Designing a minibinder for a PqqD family protein

Target, a PqqD family protein from Ignavibacteriales: MAKKEKPVLNYLELTPVYIVDFIDEGGMVTVLEPKFKKEWLKKLLKPVMKHENLKVRLDEIGSATWRLINGERKVQDIVNELVRIFGEKIDPADLRTTKFLTGLMHHDYITFKELTKERKY

Starting minibinder, 77 residues: MVIIILISNKPNRIIIMIEYKDKNGKTFYFWYVYYKKDGKLYREYNEFMPFEPKPSPEMLKYADKIAEKFVKKLLKQ

Backbone model:
């Protein structure tokens, strides 16, 4: 009987990238979530819809986290900077930052470069 | 389908996340914080996402077992 080993990743070594548009107004970020994620649905429904994006406002800590995403910073670097800015307000910072980033990923606002896979066959 | 994600592995504190995708493709996330004192392991915190629909009691029990097994393995290193 063979048991399959489960994959193990190190979250702090991942590099987030945002994959949706956003507005930054004075350090407060509003994420522009597409109403329809599939292109064929967008084309089918476009004649009856006036708006193609939903606005999702991030709070102060969320906005700061979002603004630290530049496609080069690893999660560890983001956590370190947030601790410098907010101190004990985000303790334990590793946990709270990764929960927030996971929420962003779950809503398809970000992905991680190391998890993006392209298959060549 | 289960993925274990290490968040922090300090001498006295371990934080992990477990990603579980069910048969219908719905993804659940579980966070666990463990601390080590006097050679013993204590679970300090756990949480899950999404809250609606929440994970079933069976899924929570499964995630708990996976987390405990992994953290014990980590401590033996």
């Amino acid at each position: 009987m063979a048991k399959k080993e489960k994959p193990v990743l190190n979250y702090l070594e991942l590099t987030p990238v945002y994959i949706v548009d956003f507005i930054d107004e004075g350090g407060m970020v509003t994420v522009l979530e597409p109403k329809f994620k599939k292109e064929w649905l967008k084309k089918l429904l476009k004649p009856v819809m006036k708006h193609e994006n939903l606005k999702v406002r991030l709070d102060e800590i969320g906005s700061a986290t979002w603004r630290l995403i530049n496609g080069e910073r690893k999660v560890q670097d983001i956590v370190n900077e947030l601790v410098r800015i907010f101190g004990e307000k985000i303790d334990p910072a590793d946990l709270r930052t990764t929960k927030f980033l996971t929420g962003l990923m779950h809503h398809d606002y970000i992905t991680f470069k190391e998890l993006t896979k392209e298959r060549k066959y | 389908m289960v993925i274990i994600i290490l968040i922090s592995n300090k001498p006295n504190r371990i934080i992990i996340m477990i990603e579980y995708k069910d048969k219908n493709g719905k993804t659940f996330y579980f966070w666990y914080v463990y601390y080590k004192k006097d050679g013993k392991l204590y679970r300090e915190y756990n949480e899950f996402m999404p809250f609606e629909p929440k994970p079933s009691p069976e899924m929570l029990k499964y995630a708990d077992k996976i987390a405990e097994k992994f953290v014990k393995k980590l401590l033996k290193q």

The site has two parts. The binder's first strand pairs, backbone to backbone, with target P7, L9 and Y11, while its other strands cover a target helix bearing L95, K99, T102 and H106. All structures and outcomes here are inferred from a computational model of the interface, not measured. Each mutant is made from, and compared with, the best design so far, called the template.

1. With I3→A + W31→F, the modelled interface improves, and this mutant becomes the template. In the binder's third strand, F31 covers target L95, K99 and T102 as tryptophan did. A3 gives up packing on target L9, and the first strand loses its hydrogen bond to target P7. The smaller ring may fit the helix better, but neither substitution is tested alone.

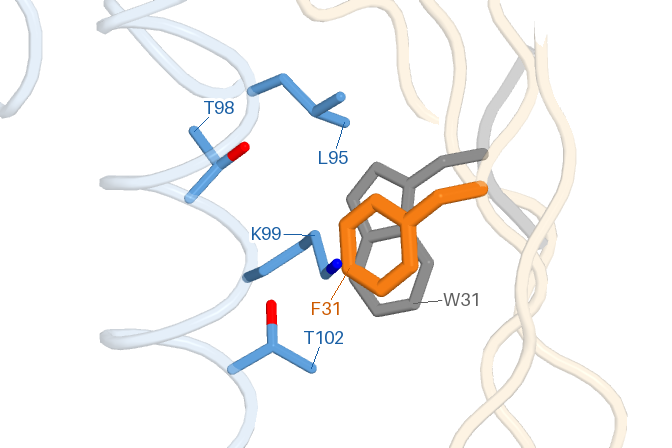
W31→F beside target L95, T98, K99 and T102, with the old side chain gray, the new one orange and target residues blue. These views use one predicted model apiece and draw its polar contacts as dashes; the text follows the consensus of the predictions, so the two can differ.

2. L6→D + Y29→T makes predicted affinity fall sharply, leaving no reliable placement. Binder L6 paired with the backbone of target L9 and Y11, and binder Y29 lay against target T102, M105 and H106. Aspartate suits strands poorly, and threonine may be too short to replace the ring.

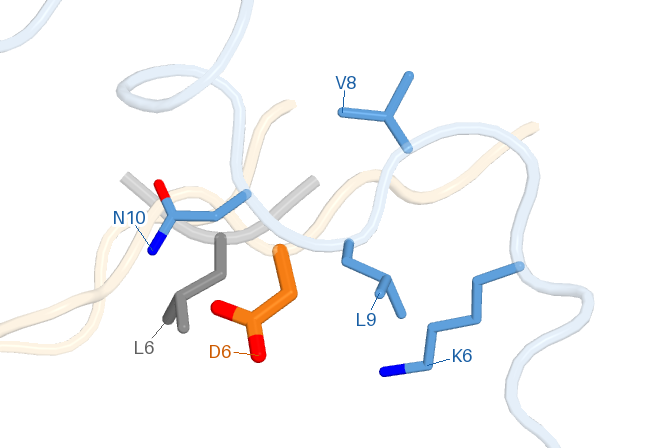
L6→D near target V8, L9 and N10.

3. R13→N + F31→Y + F70→M is expected to give a much weaker binder, of uncertain position. In the template, these residues respectively graze target P92, cover the target helix and contact target V8. Burying a hydroxyl at position 31 could be costly, though the other substitutions may contribute.

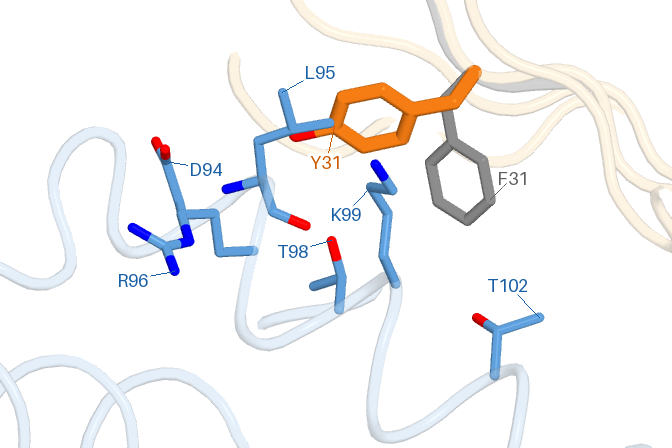
F31→Y, laid onto the earlier pose, among target L95, T98, K99 and T102.

4. Under Y45→W + E47→L + M49→F, the modelled interface deteriorates badly. Target K99 had a hydrogen bond from binder Y45 and a salt bridge from binder E47, while binder M49 met target T102. The new contacts cannot be trusted, but surrounding a lysine with hydrophobic groups plausibly leaves its charge unsatisfied.

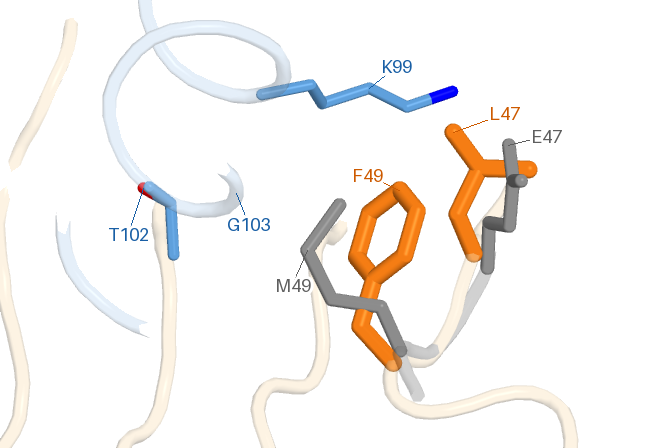
M49→F + E47→L, laid onto the earlier pose, by target K99, T102 and G103.

5. F31→W + Y45→W + M49→H is predicted to be very harmful. Both tryptophans rest on target L95 and K99, but the hydrogen bond to K99 disappears, and binder H49 loses methionine's contact with target T102. These losses may outweigh binder F51's new contacts with target H106 and H107.

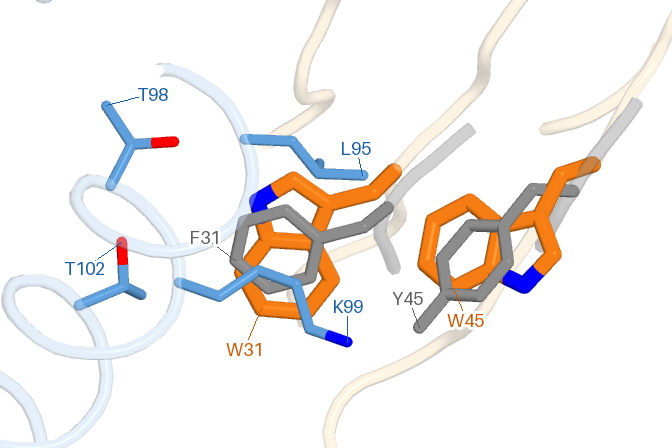
F31→W + Y45→W with target L95, T98, K99 and T102.

6. After E19→D + Y29→R, predicted affinity falls steeply, and the binder cannot be placed with confidence. Its E19 had no stable target contact, so suspicion rests on position 29, where a flexible, charged arginine replaces the ring covering target T102, M105 and H106.

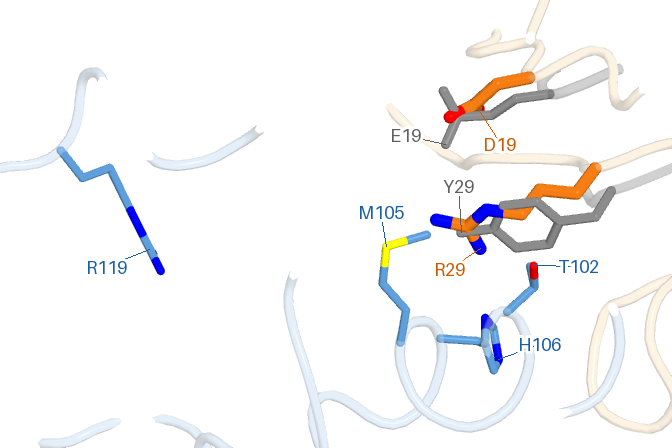
Y29→R + E19→D near target T102, M105, H106 and R119.

7. The I7→Y + F31→L mutant is expected to be a far weaker binder. Binder I7 sat against target Y11, D94 and T98, whereas tyrosine only skims target residues 9–12. Binder L31 keeps just target K99. The binder shifts and loses its backbone bond to target L9, suggesting that the new shapes fit the original arrangement poorly.

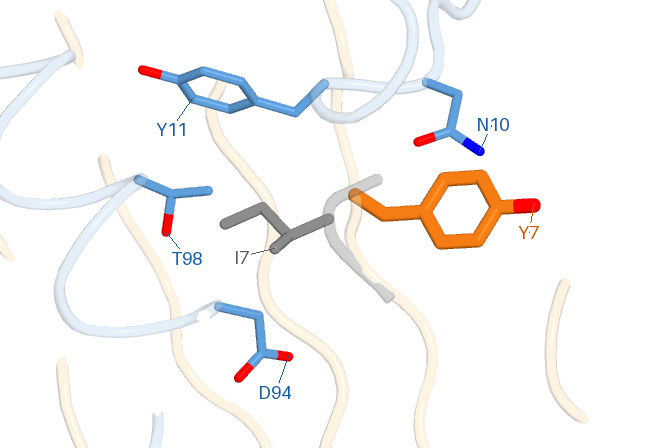
I7→Y beside target N10, Y11, D94 and T98.

8. E47→D + M49→L is predicted to be harmless, with no clear gain, so the template stays. Binder D47 keeps the salt bridge to target K99, and binder L49 still meets target T102. Conserving negative charge and hydrophobic character appears sufficient here.

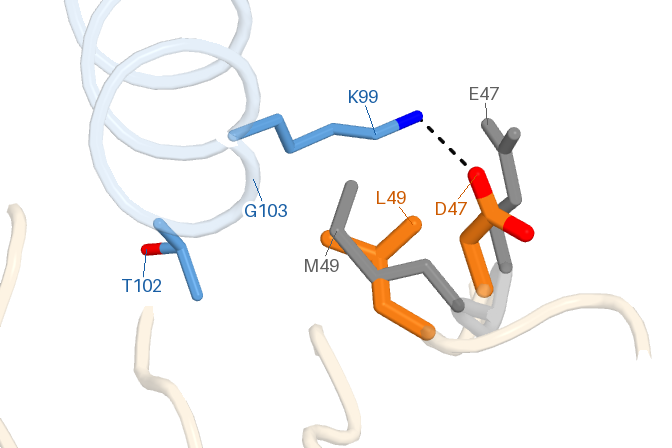
M49→L + E47→D with target K99, T102 and G103.

9. With R13→Y + F31→V, the modelled interface deteriorates greatly. The binder sits differently, and neither new residue holds a target contact. Its R13 only brushed target P92, so the likelier cause is losing the ring that spanned target L95, K99 and T102.

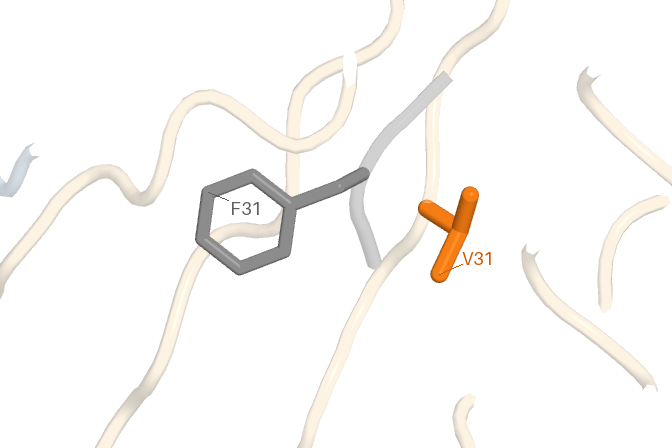
F31→V, with the old binder laid onto the new pose and no target residue close enough to draw.

10. For L6→K + E47→K, predicted affinity falls. Binder K6 preserves the backbone pairing, but binder K47 hardly reaches target K99, and the salt bridge is gone. Repulsion between the lysines is a reasonable explanation, although a hydrogen bond from binder S8 to target D94 also disappears.

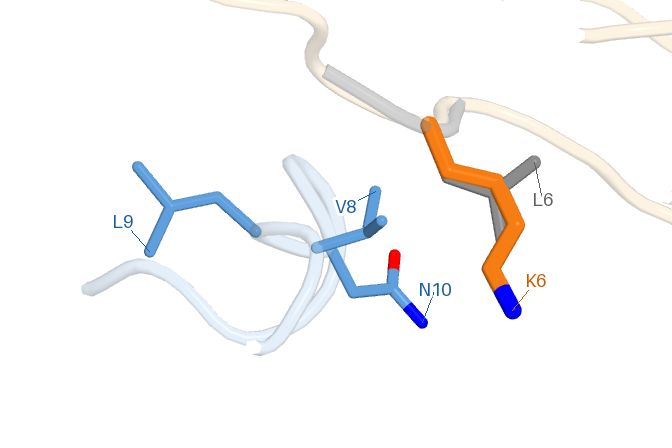
L6→K alongside target V8, L9 and N10.

11. L6→Y + M17→F is predicted to be severely harmful, and no dependable arrangement emerges. Binder M17 lay against target Y11 and T102, where the two parts of the site meet. A rigid ring may crowd that junction, or tyrosine may disturb the strand pairing at binder position 6.

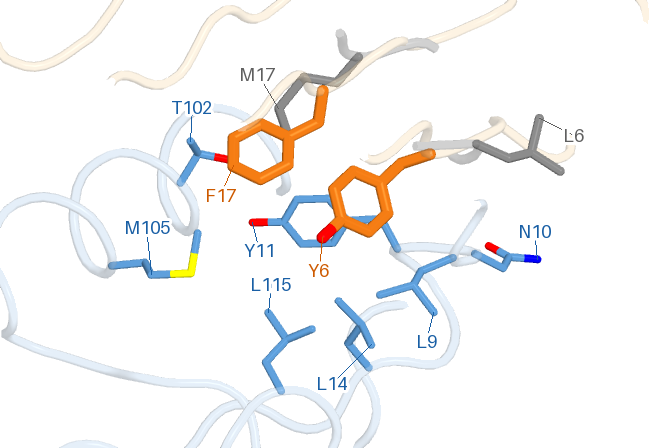
L6→Y + M17→F among target L9, Y11, L14, T102 and M105.

12. L6→V + P50→K is expected to make a much weaker binder. V6 retains the backbone bonds to target L9 and Y11. In the binder's loop, K50 loses proline's light touch on target H106, F51 moves against that histidine, and M49 leaves target T102. Removing proline may reshape the loop unfavorably, though valine could share the blame.

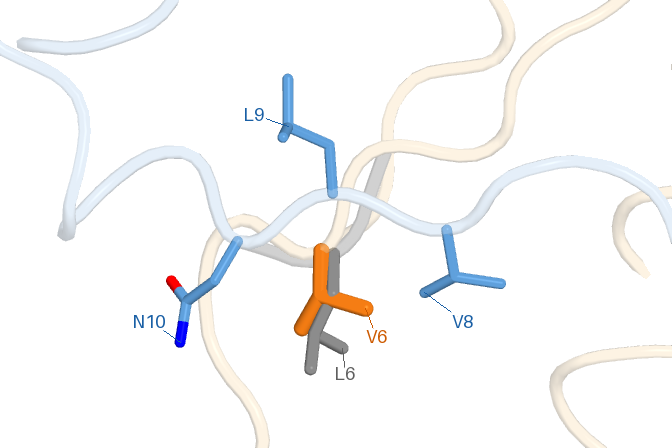
L6→V next to target V8, L9 and N10.

13. With R13→L + M49→W, predicted affinity falls a long way, and the binder's position becomes uncertain. Tryptophan may be too bulky where methionine met target T102. Losing binder R13 could also matter, despite its marginal contact with target P92.

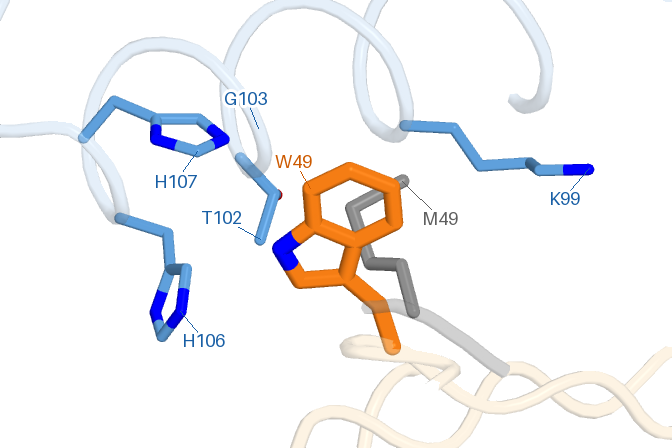
M49→W near target K99, T102, G103 and H106.

14. E47→D + L60→I + Y62→E is predicted to be helpful, and all three substitutions enter the template. Binder D47 maintains the salt bridge to target K99. Positions 60 and 62, in the binder's helix, have no lasting target contact before or after, so the contacts do not explain the gain.

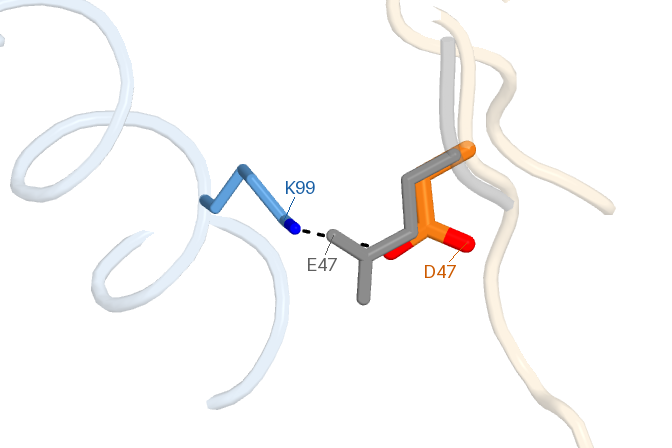
E47→D with target K99.

15. On making A3→I + I5→Y, predicted affinity rises, and this mutant becomes the template. The restored I3 lies against target P7 and L9, and binder I4 gains backbone bonds to both. Y5 keeps isoleucine's contacts with target L9 and Y11, reaches target L14 and hydrogen-bonds to target R119. This fuller engagement of the first strand seems to outweigh losing the salt bridge to target K99 and binder P50's contact with target H106.

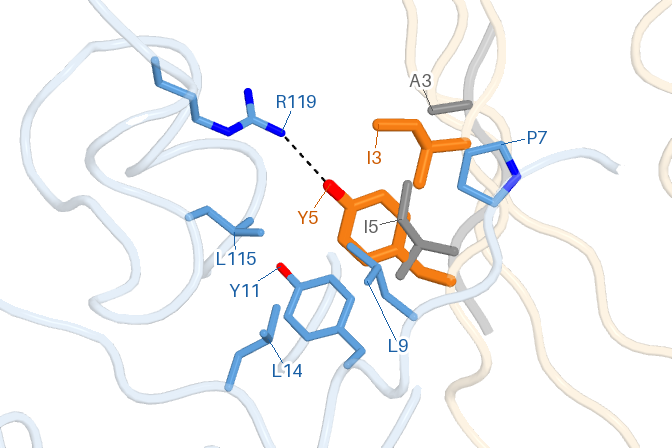
I5→Y + A3→I among target P7, L9, Y11, L14 and R119.

16. L6→G + F70→L makes the modelled interface deteriorate severely, so the template stands. Binder G6 loses the backbone bonds to target L9 and Y11, and binder L70 only grazes target V8, which phenylalanine covered. Binder I3 also comes away, although binder R13 gains a salt bridge to target D94. Glycine's flexibility probably loosens the paired strand.

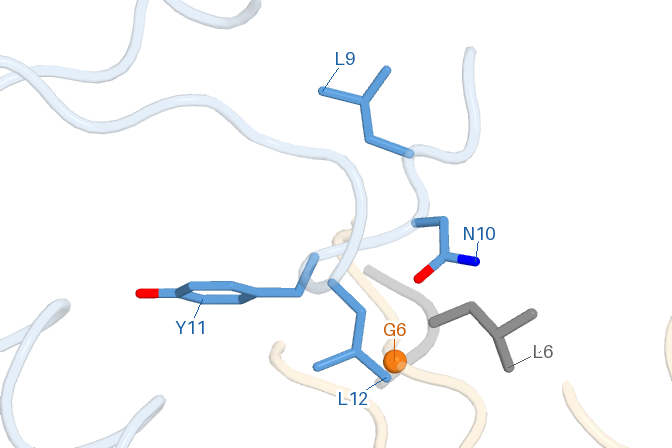
L6→G beside target L9, N10, Y11 and L12.

The best design is mutant 15, which is confidently modelled and expected to be a far stronger binder than the start. Its net substitutions are I5→Y + W31→F + E47→D + L60→I + Y62→E.

Final sequence: MVIIYLISNKPNRIIIMIEYKDKNGKTFYFFYVYYKKDGKLYREYNDFMPFEPKPSPEMIKEADKIAEKFVKKLLKQ

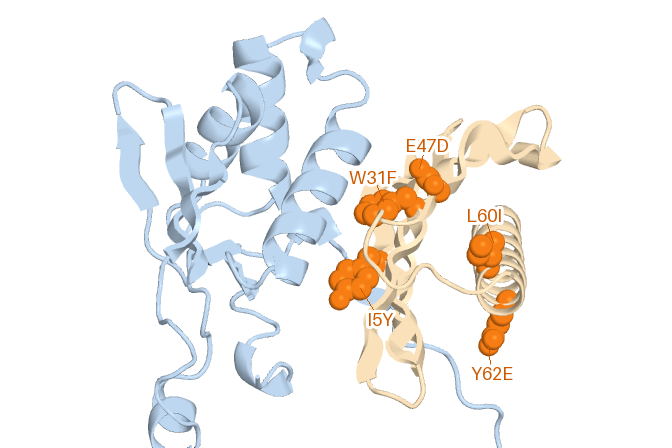
The final complex, with the target pale blue, the binder pale orange and side chains that differ from the start as orange spheres.

The predictions favor a binder whose edge strand pairs with target residues 7–11 through the backbone of binder I4 and L6. Around these, they favor hydrophobic I3 and I7, and a tyrosine at position 5 that both packs and hydrogen-bonds. Every mutant replacing L6 fares worse, though each carries another substitution.

Against the target helix, the preferred binder residues are flexible M17, aromatic Y29 and F31, and Y45 with its hydroxyl toward target K99. Methionine or leucine suits position 49, and either acidic residue suits 47, although the final design lacks that salt bridge. As far as combined substitutions can show, the predictions argue against glycine or aspartate in the paired strand, positive charge facing target K99, loss of the rings at 29 and 31, and bulkier aromatics at 7, 17, 45 and 49.